Side-chain changes in a nanobody modelled against a YdhG-like protein

The target was a YdhG-like domain-containing protein from a Tissierellia bacterium.

Target sequence: MKSNVDNYLEQNPRWKEIIIALRELLKPLDLAETISGGDISYTYQGRDVATIESLSRHVSLVFSKGVLLEDTDSVLEEPENGSIINRQLSFTTTEAVADRAEVIADFFDQAIELEKDGVKSVTEPDD

Starting nanobody, numbered sequentially along the chain: QVQLVETGGGLVQAGGSLRLSCAASGNTSGITLMGWYRQAPGKQRELVAAILNDGTLLYADSVQGRFTISRDNAKNAVYLQMNSLTPEDTAVYFCNARSPSSRYRLETYYYWGQGTQVTVSS

A model of the two together, with the target as the first chain:
């Protein structure tokens, strides 16, 4: 039986090669891969770590707590939706994925540690 | 250039409280996040708490409900109220400030204080 991610790739042929390249980098990590909200979602023990989003002009790799990642090369971008906590990398070629492989791995190491530590936002101050 | 100065560390009995302060000075206009990290001997540095410009608060699970981060924008300061302290909270606590608008490696993108020792004895 085809996985939901295999079906996703069939429905997004324009970005398929970039998404496969990203998935290969993430495969050795202890993350669950699913489809959530129309995007490829990566979680650590049920906690959101990152998503791969197919957009009209690029593929985005979005870190759910990206603002907390140490980004010494200043490569993370703020998403268009105005999120102050999410940060992303954008890709239009597989060569860009390969060129950033070490930075991607470092960001995932940091992101996974945040989830191991149970870092979460306070959703409800007293009103 | 931003300087961060931590104060408020010290020795405290288990079950006690401490309040850490971090004052930012210099060119602070670009700071969008301030937070606290800690590092115990032989352990990796870990996030304790952070506060974003919109007031969003983030806490590690180990301190949730015991520690409170707050900010005084007029003083460019953040505080960490630490209650119900245990020996596992013993660490050097570092203030951190971030400016995500910079794209240059040599820019003042990440700022760290020198750290303040917190020691919790039984």
């Amino acid at each position: 039986m085809k996985s939901n991610v295999d079906n996703y790739l069939e429905q997004n042929p324009r970005w398929k090669e970039i998404i496969i390249a990203l998935r290969e980098l993430l495969k050795p990590l202890d993350l669950a891969e699913t489809i959530s909200g129309g995007d490829i979602s990566y979680t650590y023990q049920g906690r959101d770590v990152a998503t791969i989003e197919s957009l009209s002009r690029h593929v985005s790799l979005v870190f759910s707590k990206g603002v907390l990642l140490e980004d010494t090369d200043s490569v993370l971008e703020e998403p268009e939706n105005g999120s102050i906590i999410n940060r992303q990398l954008s890709f239009t070629t597989t060569e860009a994925v390969a060129d950033r492989a070490e930075v991607i791995a470092d960001f995932f190491d940091q992101a996974i540690e945040l989830e191991k530590d149970g870092v979460k936002s306070v959703t409800e101050p007293d009103d | 250039q931003v300087q961060l100065v931590e104060t408020g560390g010290g020795l405290v009995q288990a079950g006690g409280s401490l309040r850490l302060s971090c004052a930012a000075s210099g060119n602070t206009s670009g700071i969008t996040l301030m937070g606290w990290y800690r590092q115990a001997p032989g352990k990796q540095r870990e996030l304790v708490a952070a506060i974003l410009n919109d007031g969003t608060l983030l806490y590690a699970d180990s301190v949730q409900g015991r520690f409170t981060i707050s900010r005084d924008n007029a003083k460019n300061a953040v505080y960490l109220q630490m209650n119900s302290l245990t020996p596992e909270d013993t660490a050097v606590y570092f203030c951190n400030a971030r400016s995500p608008s910079s794209r240059y490696r040599l820019e003042t993108y990440y700022y760290w204080g020198q750290g303040t020792q917190v020691t919790v004895s039984s």

All structures and binding outcomes here were predicted from models of the complex rather than measured.

The Leu52→Asp variant was expected to bind far less avidly than its parent, the starting nanobody. In CDR2, Leu52 had rested against the target's Val67, Ile84 and Ile85, whereas the variant could not be placed reliably. A carboxylate was presumably costly to bury in this hydrophobic patch, and leucine was retained.

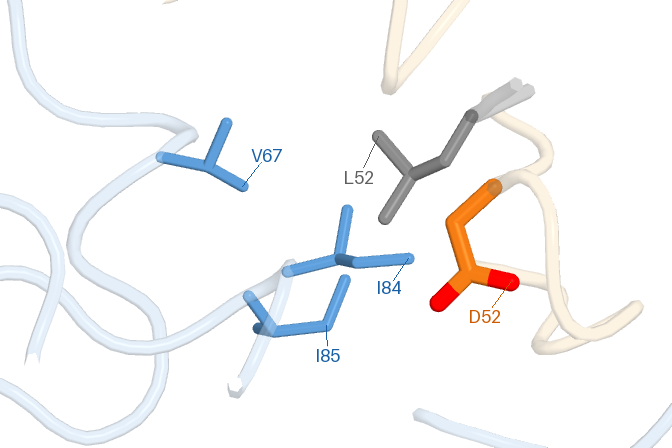
Leu52→Asp beside target Val67, Ile84 and Ile85, with the old side chain gray, the new one orange and target residues blue. In every panel, a dashed line is a polar contact in that particular model; the text goes by what most predictions agree on, which may be fewer bonds.

Leu58→Phe, also in CDR2, was predicted to improve binding. Leucine had contacted the target's Leu68, Val119 and Ser121; phenylalanine kept these and added Lys65, Ile85 and Lys120. The larger ring apparently covered more of a surface that could include the aliphatic stems of the lysines. This variant became the parent.

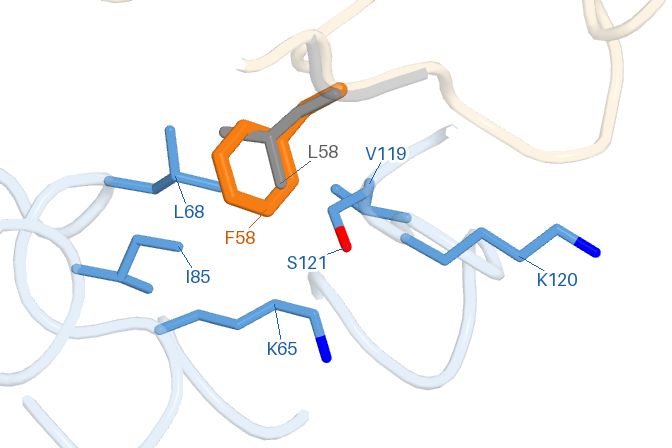
Leu58→Phe with target Lys65, Leu68, Ile85, Val119, Lys120 and Ser121.

The Leu52→Met/Arg98→Phe variant was modelled as binding much worse and was discarded. Methionine kept the contact with target Ile84 and reached Val67, while binder Phe58 exchanged Lys65 for Val67. In CDR3, Arg98 had lain against target Leu68 and hydrogen-bonded to the backbone of Leu68 and Leu69, but phenylalanine found no lasting partner. The effects of the two changes could not be separated.

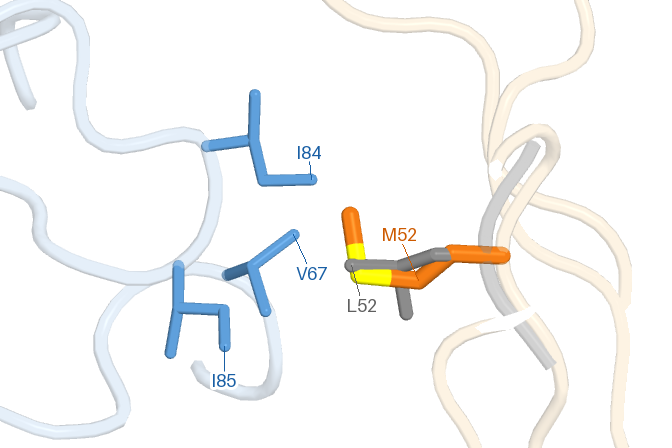
Leu52→Met with target Val67, Ile84 and Ile85.

In silico, the affinity of Leu33→Asp/Tyr110→Thr fell far below the parent's. Leu33 in CDR1 had grazed the target's Val67 and Leu68. Tyr110 in CDR3 had lain along target Glu70 and Asp71, hydrogen-bonding to the backbone of Leu69 and Asp71. The variant gave no dependable complex and was dropped. Charge beside nonpolar residues, the shorter reach of threonine, or both may have been responsible.

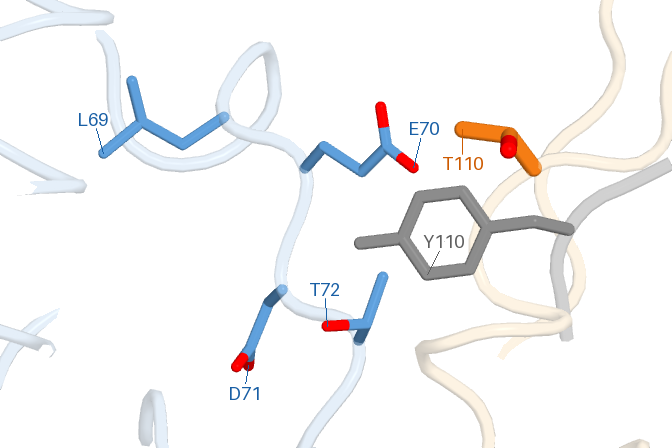
Tyr110→Thr overlaid on the parent's pose, with target Leu69, Glu70, Asp71 and Thr72.

Phe58→Gly/Tyr110→Trp was predicted to bind much less avidly, so the parent stood. No reliable binding arrangement emerged. Glycine removed the ring that had spanned target Leu68, Ile85 and Val119, and tryptophan replaced the tyrosine beside target Asp71 with a bulkier group lacking a hydroxyl. Either could have disrupted the fit.

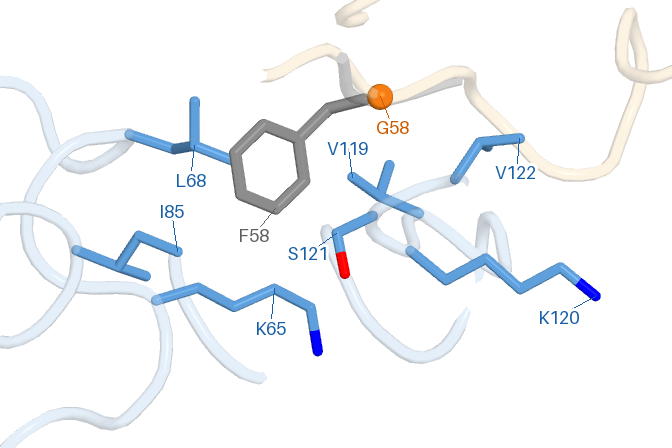
Phe58→Gly overlaid on the parent's pose, with target Lys65, Leu68, Ile85 and Val119 through Val122.

Phe58→Asp/Ser102→Val was expected to impair binding severely and was set aside. The binder's placement was again uncertain. Ser102 in CDR3 had made no persistent target contact, so suspicion fell mainly on position 58, where the nearby target lysines seemed unable to compensate for a charge replacing a hydrophobic ring.

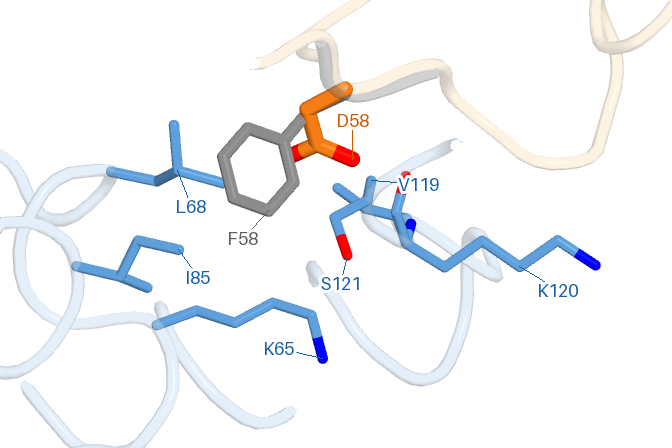
Phe58→Asp overlaid on the parent's pose, with target Lys65, Leu68, Ile85 and Val119 through Ser121.

The Leu57→Tyr/Ser102→Ile variant was modelled as binding far more weakly and was not kept. In CDR2, Tyr57 preserved the main-chain hydrogen bond to target Val122 and also leaned against that residue. Position 102 stayed clear of the target. These contacts did not explain the decline.

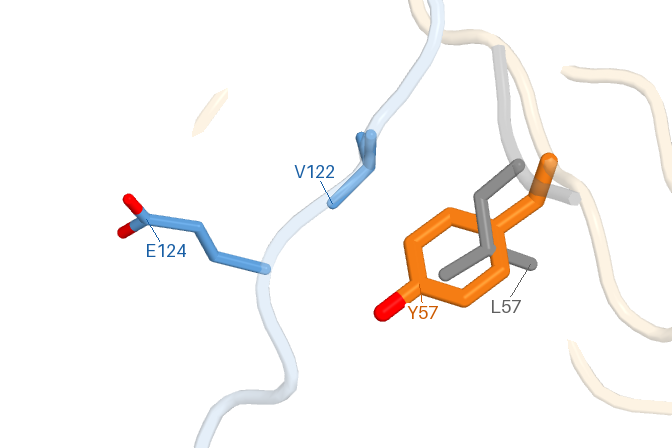
Leu57→Tyr with target Val122 and Glu124.

The computed affinity of Glu107→Lys/Thr108→Asn rose above the parent's. Both residues lay in CDR3, where position 107 only brushed target Ser74 before and after. Asn108 kept threonine's backbone hydrogen bond to Ser74, settled against that residue, and added hydrogen bonds to the side chain and backbone of target Asp71. The amide seemed suited to this polar loop, although the charge reversal near an acidic stretch may also have helped. Both changes were carried forward.

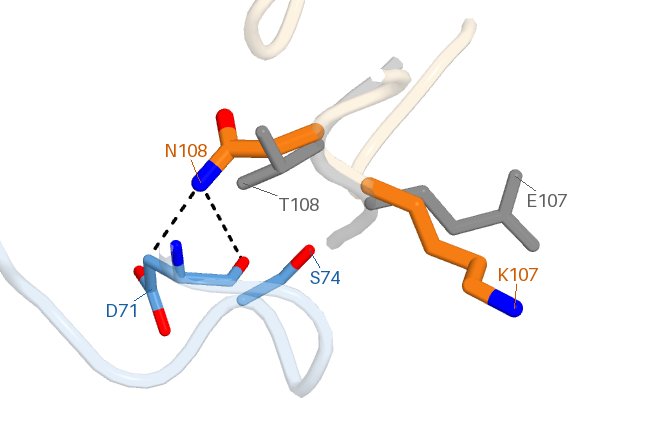
Glu107→Lys/Thr108→Asn with target Asp71 and Ser74.

Gly55→Pro/Tyr59→Gly, both in CDR2, was expected to bind far less tightly and was abandoned. Proline lost glycine's marginal contact with target Glu124. Gly59 kept the main-chain hydrogen bond to target Lys120 but lacked the ring that had covered Val122. Binder Leu52 also lost Val67, and Asn108 lost its bond to the Asp71 backbone. Reduced packing or an altered loop shape could have accounted for the result.

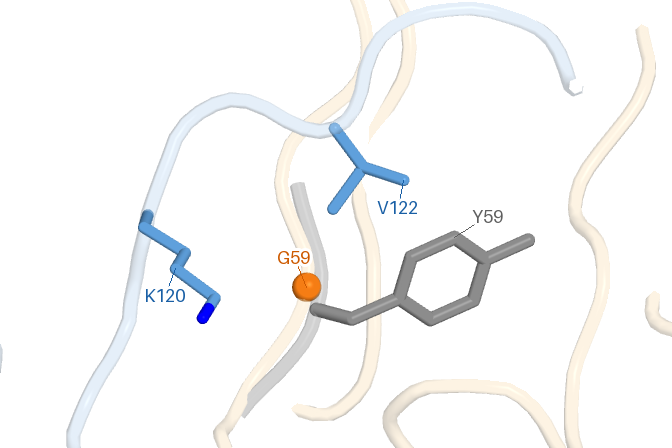
Tyr59→Gly with target Lys120 and Val122.

Tyr110→Arg was predicted to weaken binding greatly, and tyrosine was retained. In this parent, tyrosine contacted the target's Glu70, Asp71 and Thr72 and hydrogen-bonded to the Asp71 backbone. Arginine stayed against the acidic residues but lost Thr72 and bonded to the Leu69 backbone instead. Tyrosine's particular shape and hydroxyl therefore appeared to matter more here than complementary charge.

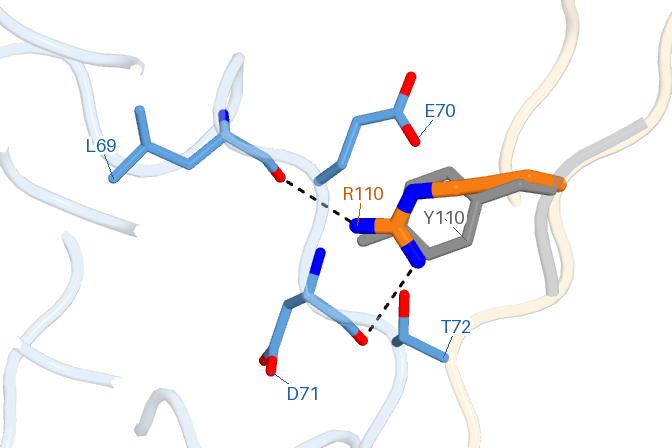
Tyr110→Arg with target Leu69, Glu70, Asp71 and Thr72.

The Leu52→Ile/Leu57→Ile variant was expected to bind about as well as the parent and did not replace it. Ile52 still met the target's Val67 and Ile84. Ile57 kept both the main-chain bond and the packing with target Val122, losing only Glu124. Aliphatic side chains of the same size thus seemed acceptable at both positions.

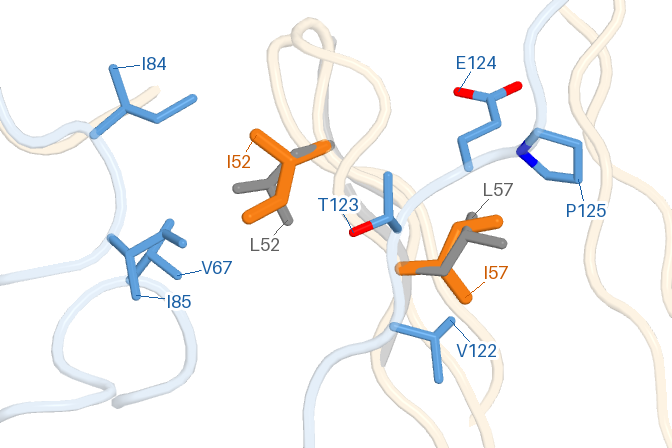
Leu52→Ile/Leu57→Ile with target Val67, Ile84, Ile85 and Val122 through Pro125.

In silico, the affinity of Arg98→Ser/Leu106→Met was on par with that of the parent, which was kept. Serine gave up arginine's contact with target Leu68 and its hydrogen bonds to the backbone of Val67, Leu68 and Leu69, while binder Leu33 closed in on Leu68. Position 106 in CDR3 still only skimmed target Ser74. The arginine bonds appeared dispensable here, suggesting that their loss alone did not explain Leu52→Met/Arg98→Phe.

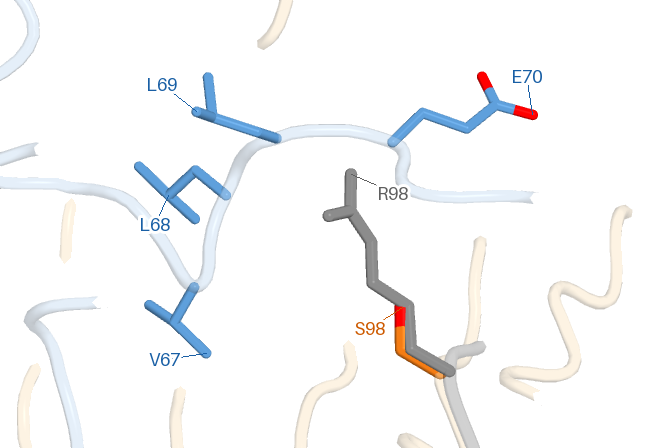
Arg98→Ser with target Val67, Leu68, Leu69 and Glu70.

Asp54→Leu/Asn108→His was predicted to bind less avidly and was not adopted. In CDR2, Asp54 had rested against target Ile84, which leucine scarcely reached despite being hydrophobic, and binder Leu52 lost Val67. His108 preserved the hydrogen bonds to target Asp71 and Ser74 but shifted its packing from Ser74 to Asp71. A looser fit at either site was plausible.

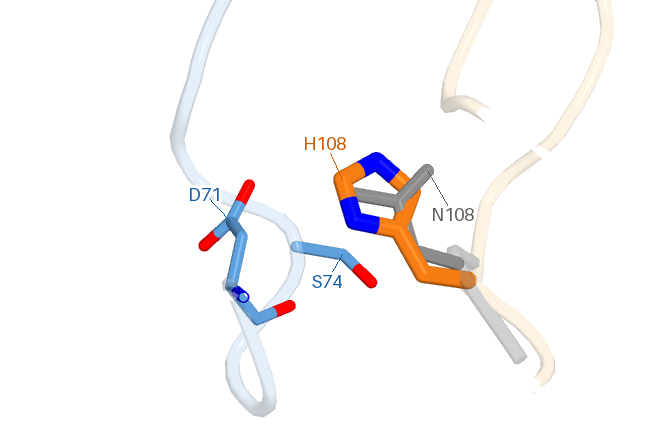
Asn108→His with target Asp71 and Ser74.

Leu57→Phe/Phe58→Ile was expected to reduce binding, leaving the parent in place. Phe57 extended its contacts to target Thr123 and Pro125, but Ile58 retained only Leu68 and Ser121. Elsewhere, binder Leu33, Leu52 and Ser101 gained Val67, Ile85 and a bond to the Leu76 backbone, respectively, while Leu47, Leu52 and Tyr110 lost Leu114, Val67 and Glu70. The gains apparently did not offset the losses, notably the ring at position 58.

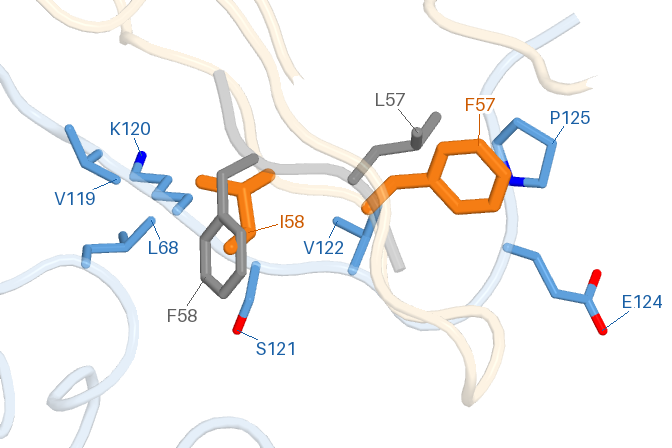
Leu57→Phe/Phe58→Ile with target Leu68, Val119 through Val122, Glu124 and Pro125.

The Met34→Thr/Pro100→Gly variant was predicted to bind better and was adopted. Neither position 34 in CDR1 nor position 100 in CDR3 held a stable target contact before or after. However, binder Ser101 and Ser102 formed new hydrogen bonds with target Glu78. Replacing proline may have freed CDR3 to reach that residue, though a contribution from Thr34 could not be excluded.

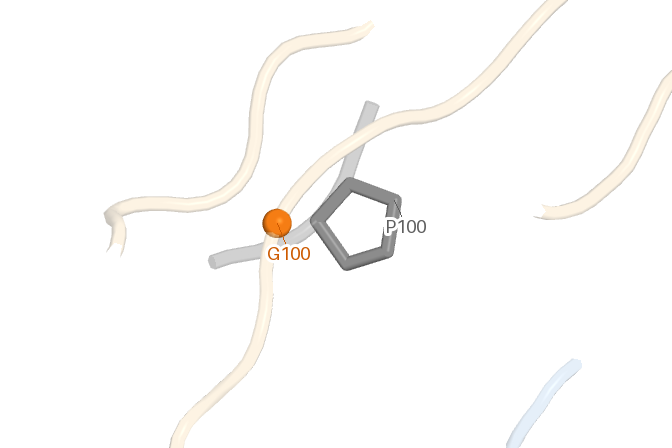
Pro100→Gly, with no target residue near enough to be drawn.

The best design overall combined Met34→Thr, Leu58→Phe, Pro100→Gly, Glu107→Lys and Thr108→Asn. It was predicted, with a confidently modelled interface, to bind far better than the starting nanobody.

Final sequence: QVQLVETGGGLVQAGGSLRLSCAASGNTSGITLTGWYRQAPGKQRELVAAILNDGTLFYADSVQGRFTISRDNAKNAVYLQMNSLTPEDTAVYFCNARSGSSRYRLKNYYYWGQGTQVTVSS

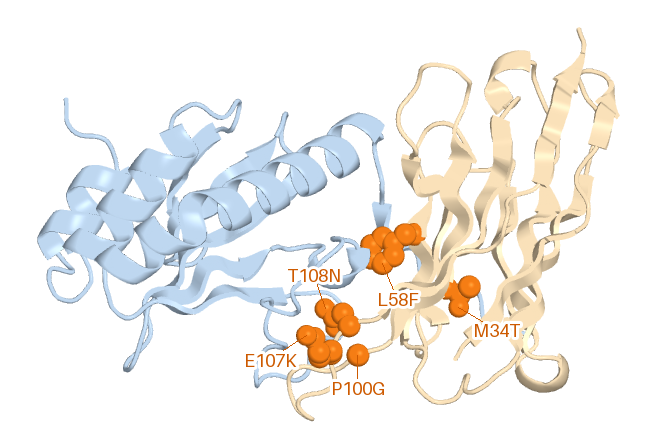
The final complex, with the target pale blue, the binder pale orange and side chains that differ from the start as orange spheres.

The predictions favored a hydrophobic binder face over the target's Val67, Leu68, Ile84, Ile85 and Val119, with phenylalanine at binder position 58 and leucine or isoleucine at 52, supported by Leu33 and framework Leu47. Beside it, an aliphatic residue at 57 and Tyr59 paired through their main chains with the target's Lys120–Val122 strand. The target's acidic loop favored hydrogen-bonding partners in CDR3: tyrosine at 110 and asparagine at 108 near Asp71, and Ser101 and Ser102 at Glu78, seen when Gly100 and Thr34 were present. Arg98 appeared replaceable by serine.

The clearest changes to avoid were aspartate at 52 and arginine at 110. With less certainty, because they came in pairs, the predictions also disfavored smaller or charged residues at 58, aspartate at 33, aromatic rings at 57, loss of Tyr59, other replacements for Tyr110, and branched hydrophobic residues at 102.